A minibinder for a DUF3438 family protein from Enterobacterales

Target sequence: TLEAVPGVHPVSHHLPGRITTLYPSALLTVTPLAAWGAGGRTVVALKLTSTVSRKVVLDPRALQGNFVTATFQHRWLGPAGTPEDTTTLYLVTEGRPDKAFIAEPARRNATAVHKTGGSVRREVSRAD

Starting binder sequence: MAIIEVEGHKVLLFEDKDGNILIHPFNSEKDLKKAEELEKLFEEKGPSDVEVEPIFDKDGNVIDVKILN

This is the structural model for those sequences.
Amino acid sequence: TLEAVPGVHPVSHHLPGRITTLYPSALLTVTPLAAWGAGGRTVVALKLTSTVSRKVVLDPRALQGNFVTATFQHRWLGPAGTPEDTTTLYLVTEGRPDKAFIAEPARRNATAVHKTGGSVRREVSRAD
Amino acid sequence: MAIIEVEGHKVLLFEDKDGNILIHPFNSEKDLKKAEELEKLFEEKGPSDVEVEPIFDKDGNVIDVKILN
Repeated sequence: TLEAVPGVHPVSHHLPGRITTLYPSALLTVTPLAAWGAGGRTVVALKLTSTVSRKVVLDPRALQGNFVTATFQHRWLGPAGTPEDTTTLYLVTEGRPDKAFIAEPARRNATAVHKTGGSVRREVSRAD
Repeated sequence: MAIIEVEGHKVLLFEDKDGNILIHPFNSEKDLKKAEELEKLFEEKGPSDVEVEPIFDKDGNVIDVKILN
């Protein structure tokens, strides 16, 4: 639940609804669930869901970002489409969680490049 | 210290003596009985009057908690 409990307060995580930069070495999706402030730090809960039809073993050293600690509900995912294809990851961050994660690439950047003419820099820093 | 529920699973959030935040998900039937015991103690004493000692695996993950009196 997200109800307030002693010593722990729900807070906004400010994360995008889909995170692609956290565990890039595995075929899984990452979705933020909730966050809590505790003792001047923030705990973020994230849902990890496998997209492959085999068991995946999770390694906290594969996580990308600047986190104090990382705790998995369980360090594996069952095959996609099974009840065990999902786990929860808890990250402790200093300060706001969005600053601990690597920023999402480029969909807006690719759109912006497209909107500025679809042209590469014509000075042609690749002038050959 | 607090027990919260995330995606249908209970998890304990607590601090060690150095102020580090520790997290113990309750997965097994044994864990769930521990969570129930802790919730009962929270009701009887208040969360601030309950103390636990983490039990770690070789990689430093919390795998259990011992309730201290």

All structures and binding outcomes described here are computed predictions, not experimental measurements.

1. The first design makes two substitutions in the binder, Val11→Asp and Asn61→Tyr. Val11, on the second strand, packs against target Tyr90, while Asn61, in a loop, hydrogen-bonds to target Arg75. The pair is predicted to be advantageous, and this design becomes the incumbent. Asp11 stays against Tyr90 and adds a hydrogen bond, and Tyr61 lies against Arg75. The binder's first strand also gains contacts with target Leu33, Ala45 and Tyr90, though binder Ile21 loses target Val43. A carboxylate suits a tyrosine hydroxyl, and an aromatic ring suits arginine's flat guanidinium, so either substitution could be responsible.

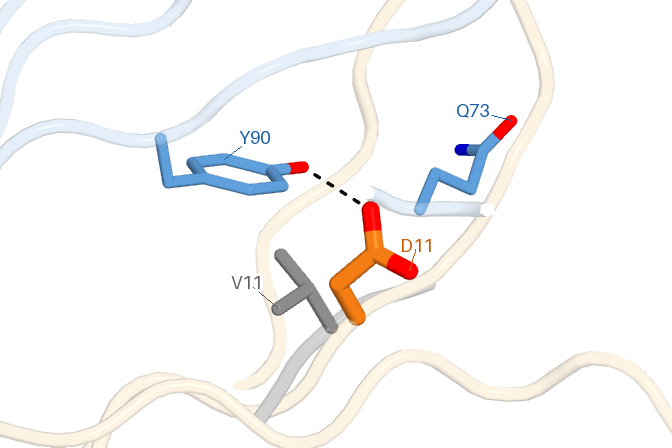
Val11→Asp beside target Gln73 and Tyr90, with the old side chain in gray, the new one in orange and target residues in blue. Here and below, any dashes link polar atoms that lie close in one sampled model; a bond that most other predictions lack is treated as absent in the text.

2. Next come Glu5→Arg and Asp59→Ala. Glu5, on the first strand, only grazes target Thr1, and Asp59, in a loop, makes no consistent target contact. The design is far inferior by the score, and the binder can no longer be placed with confidence. The old contacts do not explain this. Removing two negative charges and adding a positive one may disturb the binder itself or its electrostatic match to the target.

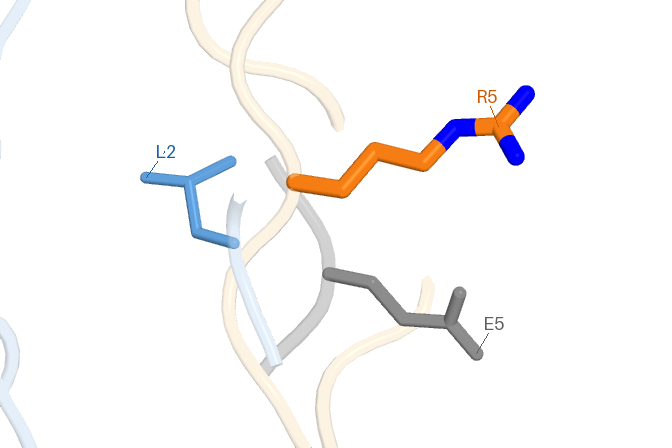
Glu5→Arg, overlaid on the earlier design's pose, with target Leu2.

3. His9→Ile is paired with Ile23→Val. On the second strand, His9 packs against and hydrogen-bonds to target Gln73; on the third, Ile23 rests on target Thr71 and Tyr90. Together the substitutions are predicted to be damaging. Ile9 scarcely reaches Gln73, although binder Asn27 gains a hydrogen bond to that residue, and Val23 keeps the same partners with one carbon fewer. The cost may lie in poorer contact at position 9, looser packing at 23, or both.

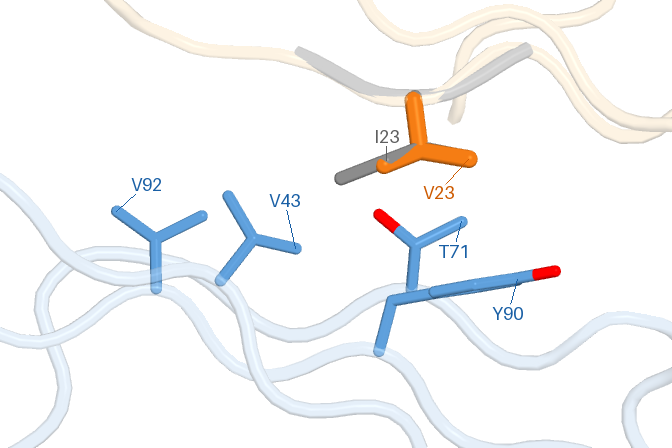
Ile23→Val among target Val43, Thr71, Tyr90 and Val92.

4. This design carries Ala2→Tyr and Pro25→Ile. Ala2, on the first strand, touches target Val5 and Val8, and Pro25, on the third, sits against target Thr71 and Gln73. By the score, it is inferior to the incumbent. Tyr2 contacts target Val8 and Trp36 and Ile25 adds target Tyr90, but the binder shifts, losing the hydrogen bond from His9 to target Gln73 and the packing of Ile21 on target Ala38. The larger side chains seem to win their new contacts by displacing existing ones.

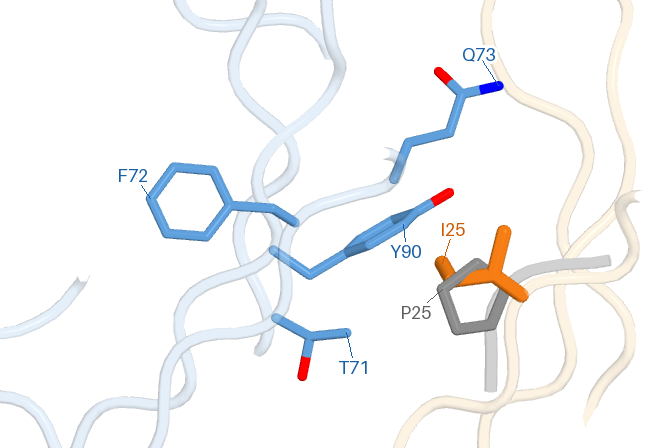
Pro25→Ile with target Thr71, Phe72, Gln73 and Tyr90.

5. Ala2→Val is combined with Gly19→Tyr. Ala2 lies against target Val5 and Val8, while Gly19, on the third strand, just brushes target Arg41. The prediction is that these substitutions are severely damaging, and no reliable binding arrangement emerges. Glycine allows backbone angles and close approaches that tyrosine cannot easily manage, which makes position 19 a plausible culprit, but the added bulk at position 2 may also count.

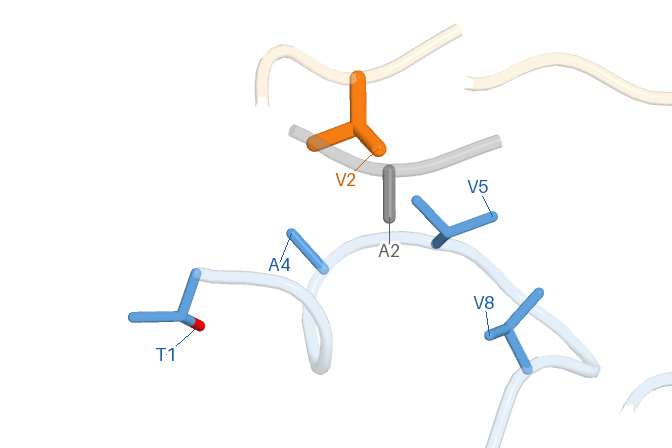
Ala2→Val near target Thr1, Ala4, Val5 and Val8.

6. The substitutions here are Leu13→Pro and Asp59→Ser. In the incumbent, Leu13 on the second strand packs against target Val8 and Val43, and Asp59 has no regular partner on the target. The result is much inferior by the score, with the binder's position left uncertain. Proline lacks the backbone NH used in strand pairing, so it probably distorts the sheet as well as removing leucine's hydrophobic reach. Still, design 2 also replaces Asp59, and a structural role for that aspartate remains possible.

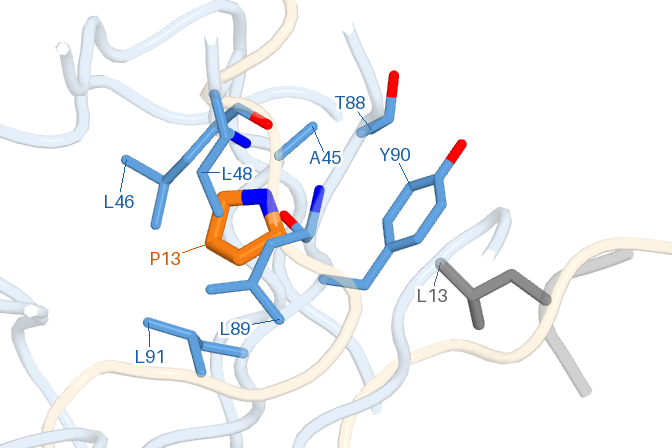
Leu13→Pro, superimposed on the earlier design's pose, with target Ala45, Leu46, Leu48, Thr88, Leu89, Tyr90 and Leu91.

7. His9→Arg now accompanies Ile21→Phe. His9 is the hydrogen-bonding partner of target Gln73, and Ile21, on the third strand, nestles against target Ala38, Arg41 and Val92. This combination is predicted to be strongly damaging. Yet Arg9 keeps both the hydrogen bond and the packing, and Phe21 touches the same residues as isoleucine, so the contacts offer no explanation. A rigid ring may fit poorly at position 21, or the extra positive charge may be unwelcome.

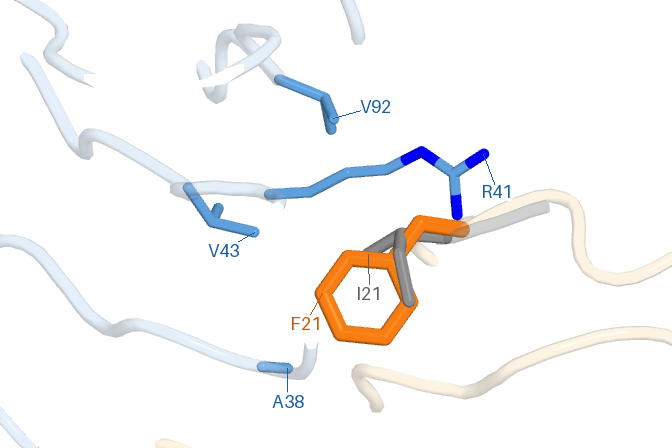
Ile21→Phe among target Ala38, Arg41, Val43 and Val92.

8. Met1→Leu is tried with Ile23→Tyr. The N-terminal Met1 makes only glancing contact with target Val5, Pro6 and Val8, whereas Ile23 packs on target Thr71 and Tyr90. The score marks the design as far inferior, and the modelling finds no convincing placement for it. Position 23 is the likelier cause, since a large ring with a polar tip may not fit where isoleucine meets the target's sheet.

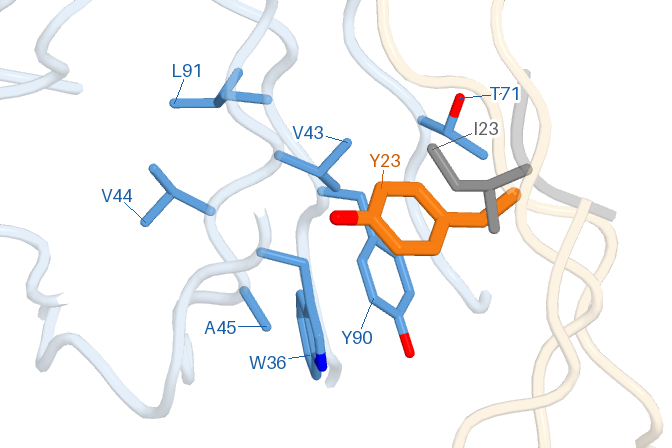
Ile23→Tyr, laid over the earlier design's pose, with target Trp36, Val43, Val44, Ala45, Thr71, Tyr90 and Leu91.

9. This design introduces Glu5→Gln and Pro25→Arg. Glu5 lightly touches target Thr1, and Pro25 lies on target Thr71 and Gln73. The predicted effect is damaging. Gln5 makes no steady contact, while Arg25 keeps Gln73, leaves Thr71 and hydrogen-bonds to target Thr88. The binder moves: Ile21 regains target Val43, but Val6 loses target Leu33 and His9 comes away from Gln73 altogether. Design 4 also shifts when position 25 is enlarged, suggesting that compact proline helps the binder seat properly.

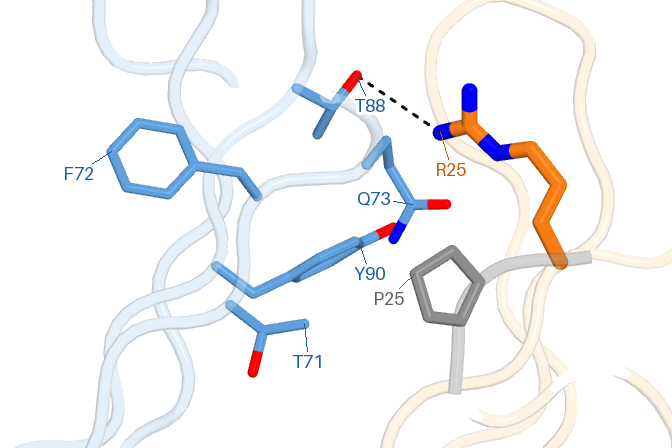
Pro25→Arg with target Thr71, Phe72, Gln73, Thr88 and Tyr90.

10. His9→Ala and Tyr61→Asp alter the residues that meet target Gln73 and Arg75, respectively. The design is inferior by the score. Ala9 hardly touches Gln73, Asp61 forms a salt bridge with Arg75, and binder Ile23 picks up target Val43. A salt bridge in a loop may gain little once its charges shed water, perhaps too little to repay the loss of the ring and the histidine contacts.

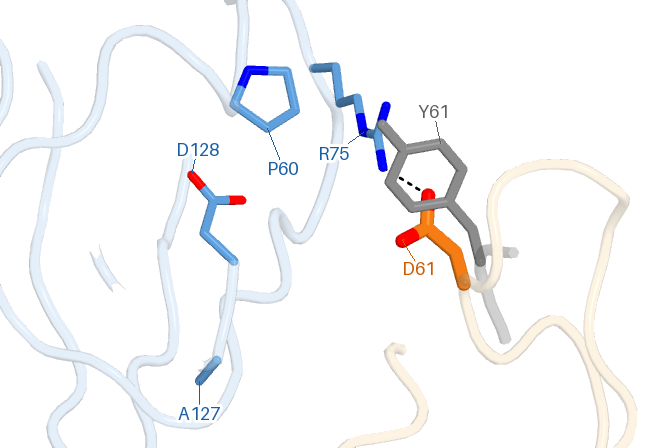
Tyr61→Asp with target Pro60, Arg75, Ala127 and Asp128.

11. Met1→Ile is joined by Ile21→Leu. Met1 skims target Val5, Pro6 and Val8, and Ile21 packs against target Ala38, Arg41 and Val92. These substitutions are predicted to be heavily damaging. Ile1 has no lasting contact, and Leu21 exchanges Arg41 for target Val43. Such modest differences hardly account for so large a drop. Isoleucine's branch next to the backbone favors strands and may give a shape that leucine cannot match, although position 1 could contribute.

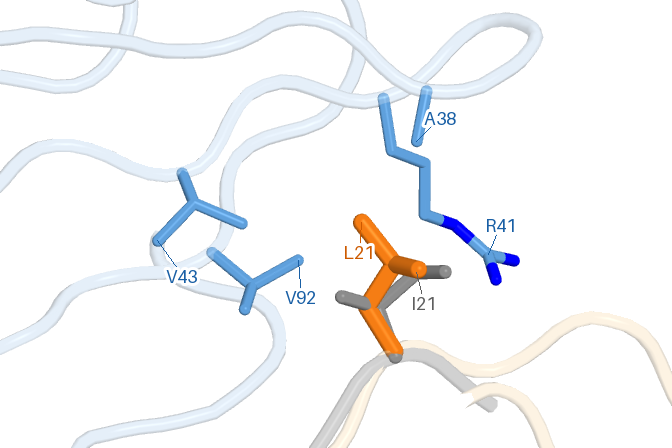
Ile21→Leu with target Ala38, Arg41, Val43 and Val92.

12. Ile23→Val returns, this time with Tyr61→Arg. Ile23 rests on target Thr71 and Tyr90, and Tyr61 on target Arg75. The score places this design as inferior to the incumbent. Val23 again keeps its partners, but Arg61 leaves Arg75 and only brushes target Phe72 and Gln73, plausibly because like charges repel. Both designs with Val23 lose ground, so the smaller side chain may share the blame.

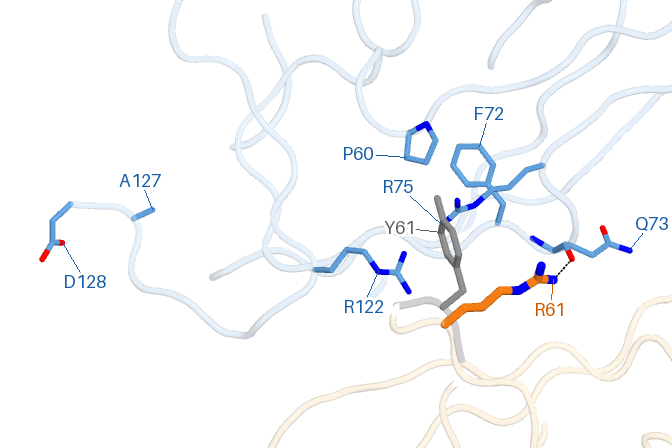
Tyr61→Arg with target Pro60, Phe72, Gln73, Arg75, Arg122, Ala127 and Asp128.

13. Ile21→Phe and Tyr61→Asp are now tested together. Ile21 contacts target Ala38, Arg41 and Val92, and Tyr61 covers target Arg75. Severely damaging is the predicted outcome. Phe21 trades Arg41 for target Val43, and Asp61 again forms its salt bridge. Design 10 carries Asp61 with a smaller penalty, whereas every design replacing Ile21 falls a long way, which points toward a need for isoleucine's particular shape.

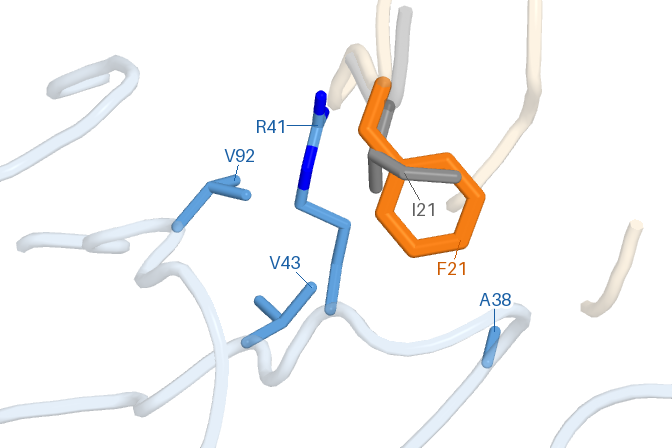
Ile21→Phe beside target Ala38, Arg41, Val43 and Val92.

14. His9→Gln and Leu13→Ile both fall on the second strand. His9 packs against and hydrogen-bonds to target Gln73, and Leu13 touches target Val8 and Val43. The design is superior by the score and becomes the incumbent, carrying Asp11 and Tyr61 forward. Gln9 still packs on Gln73 without the hydrogen bond, so that bond appears dispensable. Ile13 keeps leucine's partners and adds target Trp36, while binder Ile23 gains Val43. Fuller hydrophobic packing from a strand-favoring residue is a plausible reason, though the two substitutions cannot be credited separately.

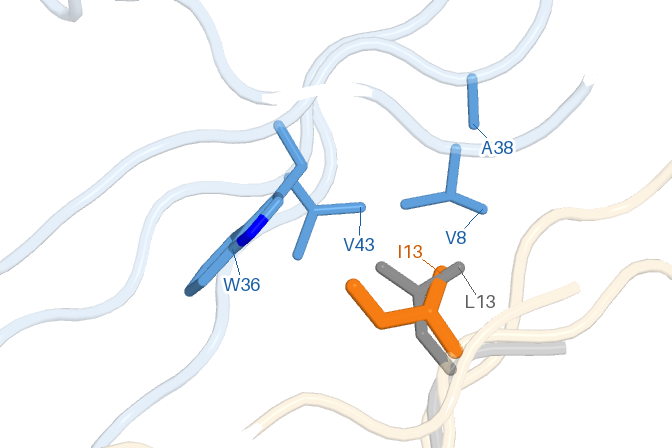
Leu13→Ile among target Val8, Trp36, Ala38 and Val43.

15. Ile4→Tyr and Ile23→Phe are made in the new incumbent. Ile4, on the first strand, packs against target Trp36 and Tyr90, and Ile23 against target Val43, Thr71 and Tyr90. The pair is predicted to be very damaging, and the binder has no dependable placement. Both positions already meet the target's own aromatic side chains, so further rings probably crowd the interface, as design 8 also suggests for position 23.

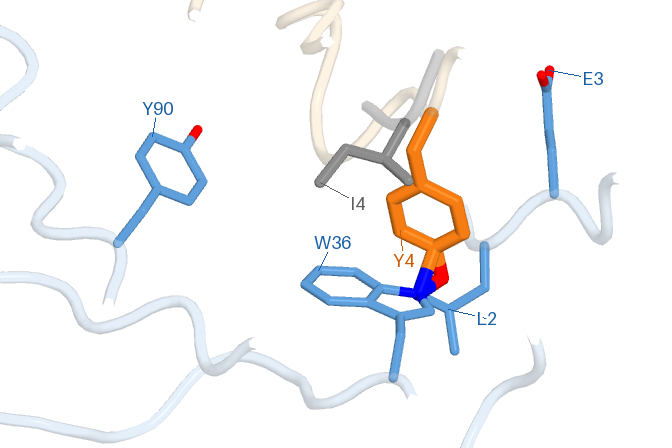
Ile4→Tyr with target Leu2, Glu3, Trp36 and Tyr90.

16. Gly19→Ala is paired with Ile23→Leu. Gly19 is in slight contact with target Arg41, and Ile23 sits on target Val43, Thr71 and Tyr90. By the score, the design is far inferior. Ala19 still only grazes Arg41, Leu23 loses Thr71, and binder Val6 loses target Ala45. Leucine's different branching may spoil the fit, or the backbone may need glycine at position 19, which would also be consistent with design 5.

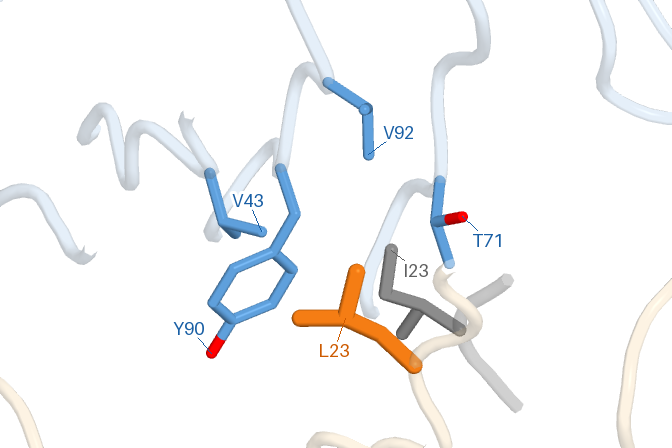
Ile23→Leu with target Val43, Thr71, Tyr90 and Val92.

The best design overall is design 14, which combines His9→Gln, Val11→Asp, Leu13→Ile and Asn61→Tyr. It is superior to the starting binder by the score, and its interface is predicted with confidence.

Final binder sequence: MAIIEVEGQKDLIFEDKDGNILIHPFNSEKDLKKAEELEKLFEEKGPSDVEVEPIFDKDGYVIDVKILN

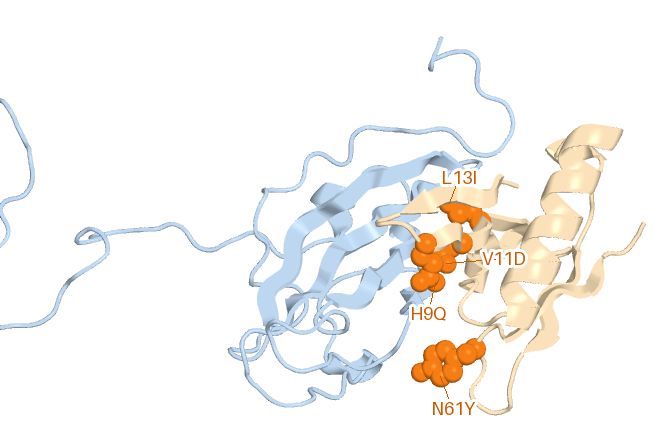
The final complex, with the target in pale blue, the binder in pale orange and side chains that differ from the start as orange spheres.

For this target, the predictions favor branched aliphatic side chains laid across its strands. Binder Ile4, Val6, Ile13, Ile21 and Ile23 cover the surface formed by target Leu33, Trp36, Ala38, Val43, Ala45, Thr71, Tyr90 and Val92. Shape seems to matter as much as hydrophobicity, with isoleucine preferred at 21 and 23 over every alternative tried.

Around that patch, the favored binder has Asp11 hydrogen-bonding to target Tyr90 and, in the final model, Gln73. It has a polar side chain such as glutamine at 9 to pack on Gln73, and tyrosine at 61 against target Arg75. Binder Glu7's salt bridge to target Lys47 and binder Asn27's hydrogen bond to the Gln73 backbone persist but are untested.

The predictions argue for keeping binder Ala2, Gly19 and Pro25 compact, and against aromatic rings at 4, 21 or 23, proline at 13, a charge at 61, or replacing Glu5 and Asp59. Because substitutions always come in pairs, these preferences are inferences, firmest where several designs agree, as at positions 21 and 23.